# Nanobody mutations against MinC

The target is the septum site-determining protein MinC from Burkholderiaceae.

Target sequence: MAPEQASEPVPVSNQPGGQTLVIDRPLRSGQQIYAKGDLVVLAPVSHGAEIIAEGNIHIYAPLRGRALAGVHGNHDARIFCTCLEPELISIAGIYRTTENPLPADVLGKAVQIRLEEEKLMIEPLRLT

Starting nanobody, numbered sequentially along the chain: EVQLVESGGGLVQAGGSLRLSCVASGITIKNRQMAWYRQPPGNERDWVATIFLERLFYADSVKGRFTVSRDNAKNTLYLQMNSLEPEDTATYYCWDSRNKIWGQGTLVTVSS

The predicted pose of the binder on its target:
């Protein structure tokens, strides 16, 4: 067997730019949070509030505002939310607003949001 | 076929202003997530500003001094840079995150 050469650092499709930012307070209209890596939100994101991450976003509370994951083109970023009622969701600049209403099987439900072939896929989660 | 072409760089004294332009072809910039980055000589490329829909985001180092905007009719992204400082010296790049395309860059030099 030939010895394996030392490899260069492997490119990662999800390269967050920093540590995970955790927000444990409610976010109100006009407030904006920006994370260079992943973002974890443990309290409601109100209408008019905006959360942005270069990586993934996890929201363990109602999302009623705007969530923008993968903002530098990370198509592998995901949004996880326990109660999805958003003004806007976006991954890597591909977005959905209230102009395209959510179907009943995801509205107000726990979901995972990901890109598949440049289309936002909103998939129910079964938390219990 | 996507091309981003920056212009407007040059030599300016500290405290001065410049407006950079990025003309896009092969894409429509309206509502699209677009960004400005800069690379100081001998350093890594740093994020400067992003526009997405009607939202504007800025690095802390440029807040209050730089403004990103776009002209949809001209398919052009702008960066207005005011109160320039020597540490703003860099090559400035336009970025299309969806196609992962950089422009060629435009050099800004801020002298003391």
């Amino acid at each position: 067997m030939a010895p394996e050469q030392a490899s260069e650092p492997v490119p990662v499709s999800n390269q967050p730019g920093g540590q995970t930012l955790v927000i444990d307070r409610p976010l109100r209209s006009g407030q904006q949070i920006y994370a260079k890596g992943d973002l974890v939100v443990l309290a409601p994101v109100s209408h008019g509030a905006e959360i942005i991450a270069e990586g993934n976003i996890h929201i363990y509370a109602p999302l009623r505002g705007r969530a923008l994951a993968g903002v530098h083109g990370n198509h592998d970023a995901r949004i996880f939310c326990t109660c999805l009622e958003p003004e806007l969701i976006s991954i890597a600049g591909i977005y959905r607003t209230t102009e395209n209403p959510l179907p009943a099987d995801v509205l107000g439900k726990a979901v995972q949001i990901r890109l598949e072939e440049e289309k936002l896929m909103i998939e129910p989660l079964r938390l219990t | 076929e996507v091309q981003l072409v920056e212009s407007g760089g040059g030599l300016v004294q500290a405290g001065g202003s410049l407006r950079l332009s990025c003309v896009a072809s092969g894409i429509t910039i309206k509502n699209r997530q677009m960004a400005w980055y800069r690379q100081p000589p001998g350093n890594e490329r740093d994020w400067v500003a992003t526009i997405f829909l009607e939202r504007l985001f800025y690095a802390d180092s440029v807040k209050g001094r730089f403004t990103v905007s776009r002209d949809n009719a001209k398919n052009t992204l702008y960066l207005q840079m005011n109160s320039l400082e020597p540490e703003d010296t860099a090559t400035y790049y336009c970025w299309d995150s969806r196609n992962k395309i950089w422009g060629q860059g435009t050099l800004v030099t801020v002298s003391s």

All structures here are computer models, and every effect on binding is predicted from them rather than measured.

## Candidate 1: R55Q

What happens when R55, in the nanobody's CDR2, becomes glutamine?

Prediction: The mutation is expected to hurt. It replaces a positive side chain with a neutral, polar one, but neither version settles reliably on the target, so no contact explains the loss. The starting design remains the running best.

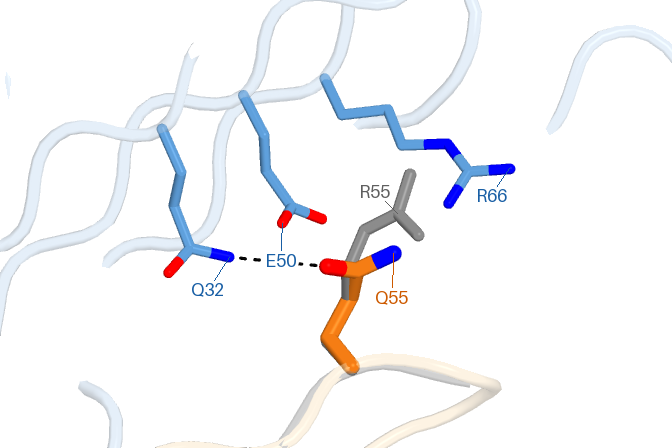
R55Q near target Q32, E50 and R66, with the old binder overlaid on the new pose, the old side chain gray, the new one orange and target residues blue. Dashes in these pictures mark polar contacts in a single prediction; only those that persist from model to model count as bonds in the text.

## Candidate 2: L53I, R55Q and R98Q

How does the starting design respond to L53I and R55Q in CDR2 together with R98Q in CDR3?

Prediction: Predicted binding is reduced. The placement stays uncertain, and the effects of the three mutations cannot be separated, although R55Q is already unfavorable alone.

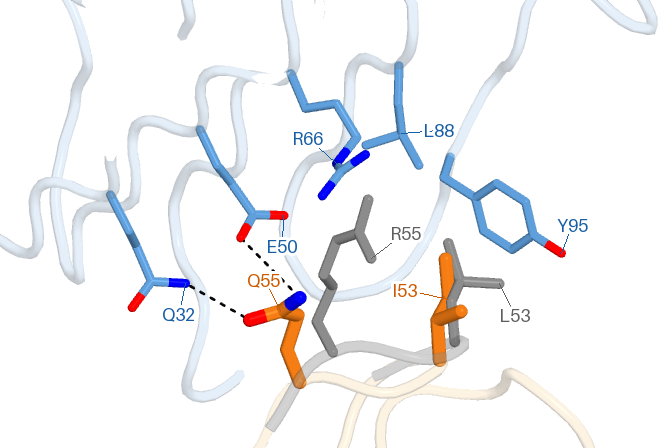
R55Q and L53I with target Q32, E50, R66, L88 and Y95.

## Candidate 3: R98Q

What does R98Q do by itself?

Prediction: Predicted binding is essentially unchanged. Removing this CDR3 charge yields no dependable binding mode, and the mutation is not kept.

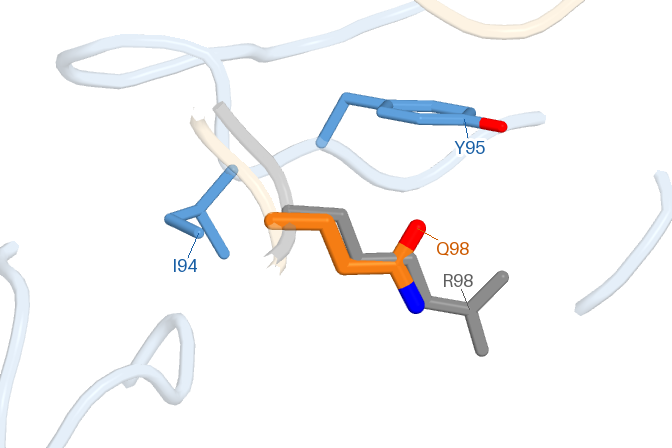
R98Q near target I94 and Y95, with the old binder overlaid on the new pose.

## Candidate 4: L53M

Does it matter whether CDR2 position 53 holds leucine or methionine?

Prediction: The swap is expected to make little difference. The two are hydrophobic and similar in size, which may be why, but the models fix no position for either. Leucine stays.

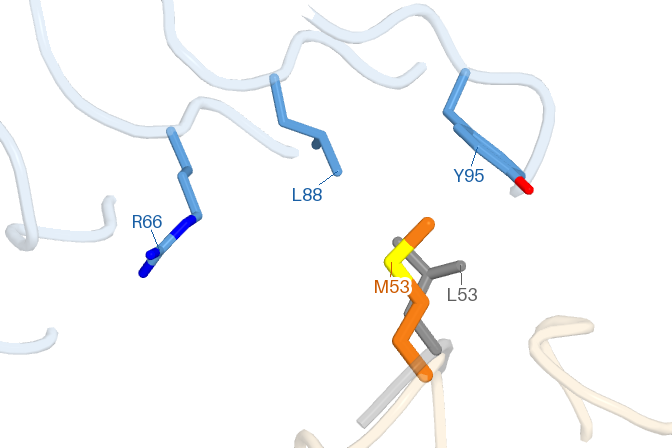
L53M with target R66, L88 and Y95.

## Candidate 5: R98Y

How does an aromatic ring fare in place of R98 in CDR3?

Prediction: Tyrosine is expected to hurt. Since glutamine is tolerated here, the ring seems a likelier cause than the lost charge, though the complex is too uncertain to show this.

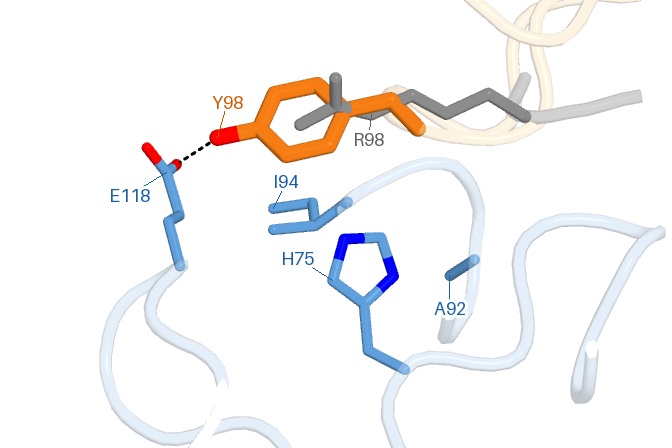
R98Y with target H75, A92, I94 and E118.

## Candidate 6: L53V

What follows from shortening the nanobody's L53 to valine?

Prediction: Binding is predicted to weaken. Valine has less reach than leucine or methionine, but without a trustworthy model of the interface, that explanation is only a guess.

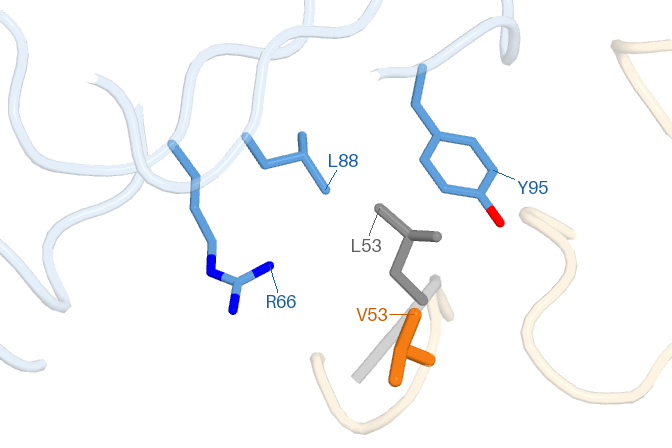
L53V with target R66, L88 and Y95.

## Candidate 7: L53K

What about lysine at the same position?

Prediction: Predicted binding is reduced. Lysine resembles the tolerated methionine in being long and flexible, so its positive charge may be the drawback. No reliable contacts are available to check this.

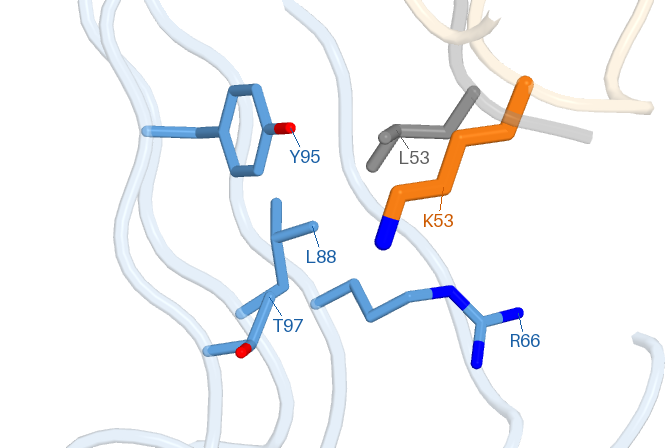
L53K with target R66, L88, Y95 and T97.

## Candidate 8: S97W

What is the effect of replacing the small S97 in CDR3 with tryptophan?

Prediction: This mutation is expected to hurt. The large ring adds surface without giving the nanobody a definite place on the target, and the cause of the loss is unclear. The starting design is still the running best.

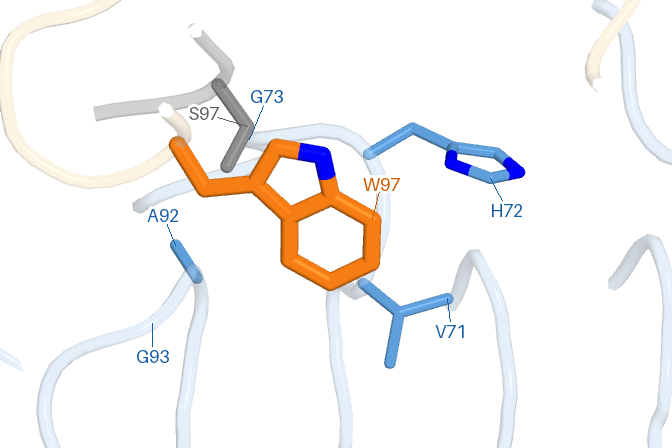
S97W with target V71, H72, G73, A92 and G93.

## Candidate 9: F52L, L53R and F57M

What happens when CDR2 takes F52L, L53R and F57M at once?

Prediction: Predicted binding is improved, and this candidate becomes the running best. A well-defined interface now appears. The nanobody's L52 and R53 both rest against target Y95, and R53 forms a salt bridge with target E99. Its M57 lies against target Q32, I52 and L68.

Leucine and methionine may adapt to these strand residues more easily than rigid phenylalanine rings do. The three mutations arrive together, however, so none can take the credit alone.

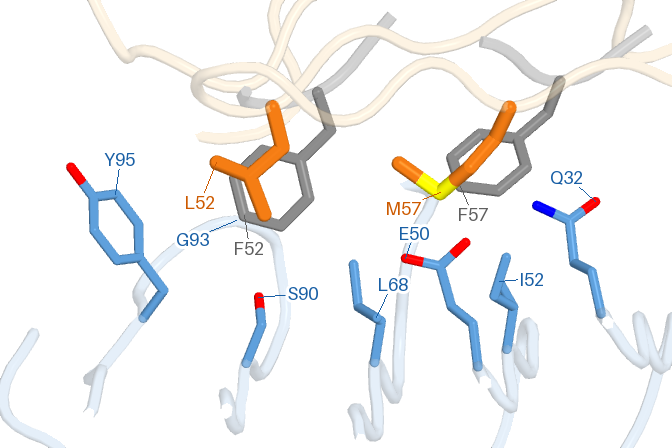
F52L and F57M with target Q32, E50, I52, L68, S90, G93 and Y95.

## Candidate 10: Q33M, M57S and W95Y

How does the running best respond to Q33M in CDR1, M57S in CDR2 and W95Y in CDR3?

Prediction: Predicted binding is sharply reduced, and the defined interface is lost. In the running best, the nanobody's Q33 hydrogen bonds to the backbone of target V71 and touches G93. Its M57 covers target Q32, I52 and L68, while its W95 meets target H72.

Methionine cannot reproduce glutamine's hydrogen bonding, serine offers little hydrophobic surface, and tyrosine is smaller than tryptophan. Any of these could contribute, and all three mutations are dropped.

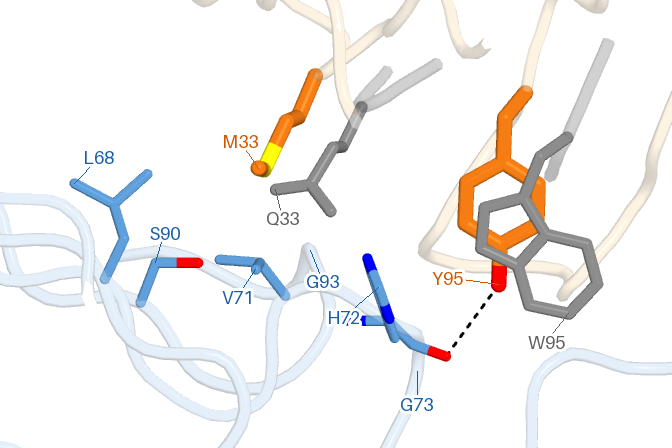
Q33M and W95Y with target L68, V71, H72, G73, S90 and G93.

## Candidate 11: R53L

What does returning CDR2 position 53 to leucine do in the running best?

Prediction: The reversal is expected to help, and it is carried forward. Leucine keeps the contact with target Y95 and gives up the salt bridge to target E99. An exposed salt bridge often gains little over contact with water, so an uncharged neighbor for the ring may be worth more. That agrees with lysine's poor showing here.

The running best now differs from the start only by F52L and F57M, so that pair improves predicted binding without L53R.

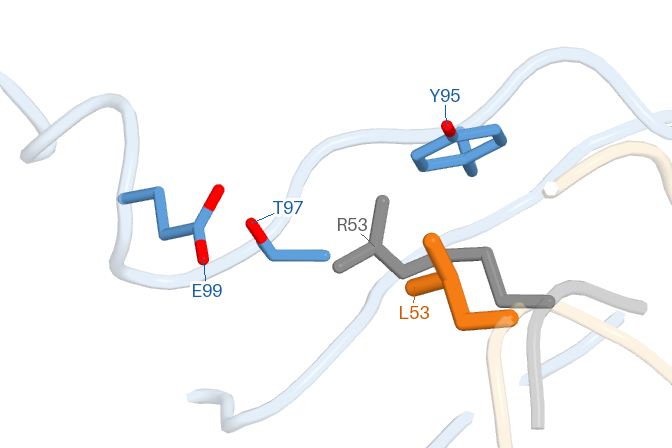
R53L with target Y95, T97 and E99.

## Candidate 12: R55I

How does isoleucine compare with arginine at CDR2 position 55?

Prediction: Predicted binding is greatly improved, making this the running best. R55 forms a salt bridge with target E50, but it also presses against target R66, bringing two positive charges close. I55 instead nestles among target E50, R66, L68 and L88.

The nanobody shifts, gaining backbone hydrogen bonds from its N31 to target Y95 and from its L56 to target Q32, while its Y37 stops packing against target H72. Relief of repulsion is probably only part of the story, because neutral glutamine hurts in the starting design. A compact hydrophobic group beside the two target leucines seems to matter too.

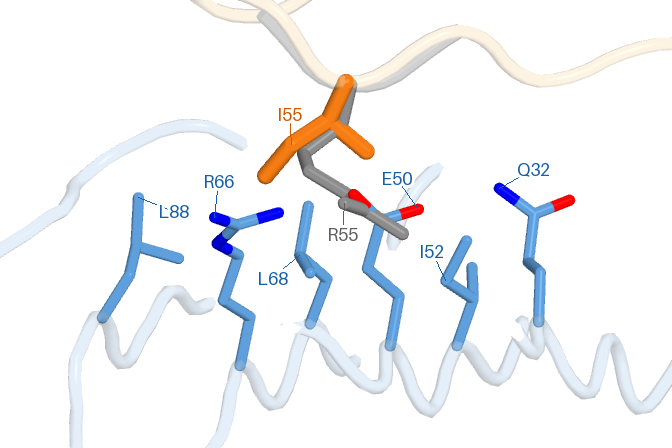
R55I among target Q32, E50, I52, R66, L68 and L88, with the old binder overlaid on the new pose.

## Candidate 13: L53Q

What changes when the nanobody's L53 becomes the polar glutamine?

Prediction: Predicted binding is about the same. Q53 retains leucine's contact with target Y95, adds a hydrogen bond to it and reaches target L88. The nanobody's L52 gains contact with target L68, but its N31 loses the backbone hydrogen bond to Y95. These gains and losses may offset each other, and L53 is retained.

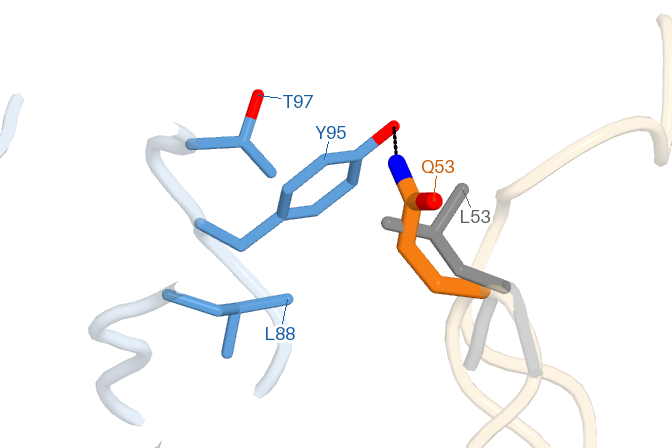
L53Q with target L88, Y95 and T97.

## Candidate 14: L52H

How does histidine fare in place of L52 in CDR2?

Prediction: Histidine is expected to hurt, so leucine stays. Where L52 touches target Y95, H52 also reaches target L68 and G93 and hydrogen bonds to S90. The nanobody's W47 and T50 gain hydrogen bonds to target H72, and its L53 meets target L88.

Against that, hydrogen bonds disappear between nanobody N31 and target Y95, nanobody Q33 and target V71, and nanobody Y37 and target H72. The polar ring may be costly to bury, or may disturb better-placed interactions nearby. New contacts need not add up to a better interface.

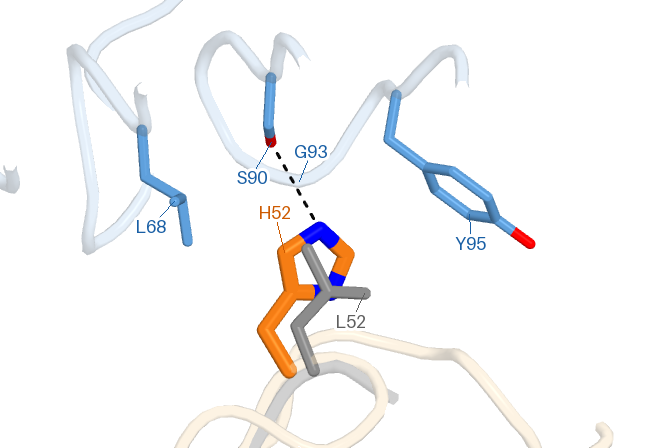
L52H with target L68, S90, G93 and Y95.

## Candidate 15: K100N

What is the result of replacing K100 in CDR3 with asparagine?

Prediction: The mutation is expected to be roughly neutral and is not kept. Neither side chain holds a lasting contact with the target, which probably explains this. The nanobody does shift, bringing its L52 against target L68 and its W95 against target H72, with no clear net benefit.

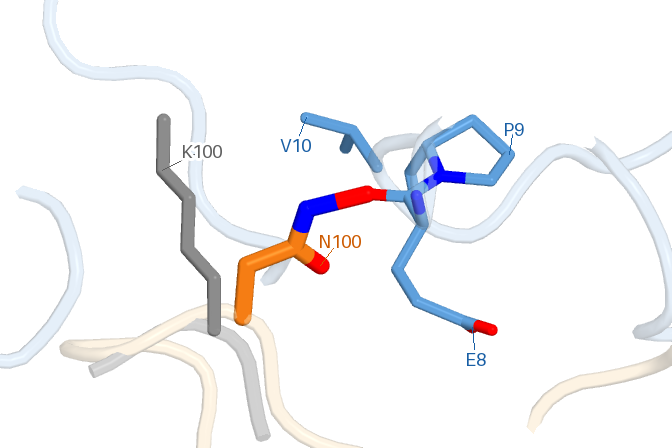
K100N with target E8, P9 and V10.

## Candidate 16: I55Y

What happens when the nanobody's I55 is enlarged to tyrosine?

Prediction: Predicted binding is greatly reduced, and isoleucine stays. Y55 still touches target R66 and L88 but loses isoleucine's contacts with E50 and L68. The nanobody moves, and although its Y37 again packs against target H72, its L56 loses the backbone hydrogen bond to target Q32. The long, flat ring probably fits poorly where the compact isoleucine sits well.

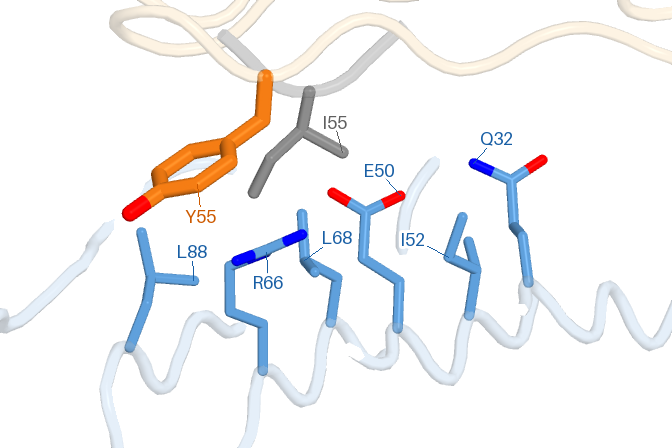
I55Y with target Q32, E50, I52, R66, L68 and L88.

## Candidate 17: L53I

How does leucine's isomer, isoleucine, compare at CDR2 position 53?

Prediction: Predicted binding is essentially unchanged, and the running best stands. Both side chains lean on target Y95. As with glutamine, the nanobody's L52 gains target L68 while its N31 loses the backbone hydrogen bond to Y95. The position appears to accept several uncharged side chains of about this size.

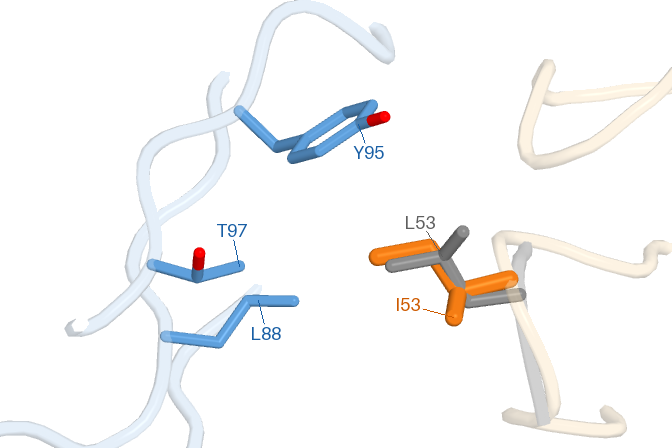
L53I with target L88, Y95 and T97.

## The overall best design

Candidate 12 is the overall best. It carries F52L, R55I and F57M, with a confidently modelled interface and far better predicted binding than the start.

Final sequence: EVQLVESGGGLVQAGGSLRLSCVASGITIKNRQMAWYRQPPGNERDWVATILLEILMYADSVKGRFTVSRDNAKNTLYLQMNSLEPEDTATYYCWDSRNKIWGQGTLVTVSS

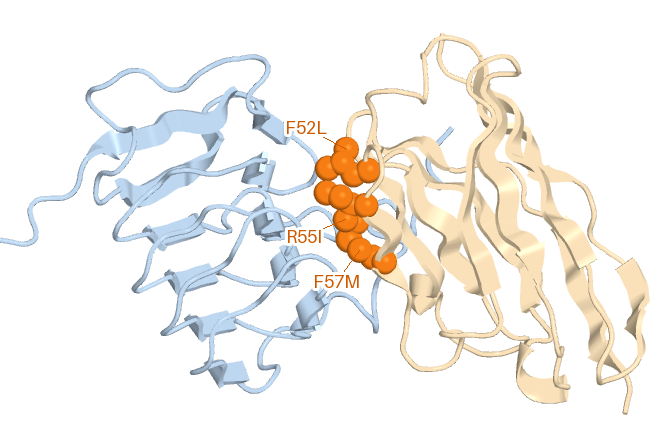
The whole final complex, with the target pale blue, the binder pale orange and the side chains that differ from the start as orange spheres.

## What MinC wants from a binder

The predictions favor a CDR2 that lays moderately sized, nonaromatic hydrophobic side chains across the target's strands. The clearest preference is isoleucine at binder position 55, among target E50, R66, L68 and L88. L52 against target Y95 and M57 against target I52 and L68 are supported as a pair. Binder position 53, also beside Y95, accepts leucine, isoleucine or glutamine.

Around this core, the modelled interface holds hydrogen bonds from the binder's N31 and L56 backbones to target Y95 and Q32, from its Q33 to the target V71 backbone, and from its Y37 to target H72. Binder W47 meets target Y34 and H72, and binder R98 meets target I94. These contacts look worth preserving, though their separate contributions are not established.

The predictions disfavor arginine or tyrosine at binder position 55, histidine at 52 and positive charge at 53. With less structural certainty, they also disfavor glutamine at 55, valine at 53, tryptophan at 97 and tyrosine at 98. At both 53 and 55, they favor a well-fitting hydrophobic side chain over an arginine that makes a salt bridge.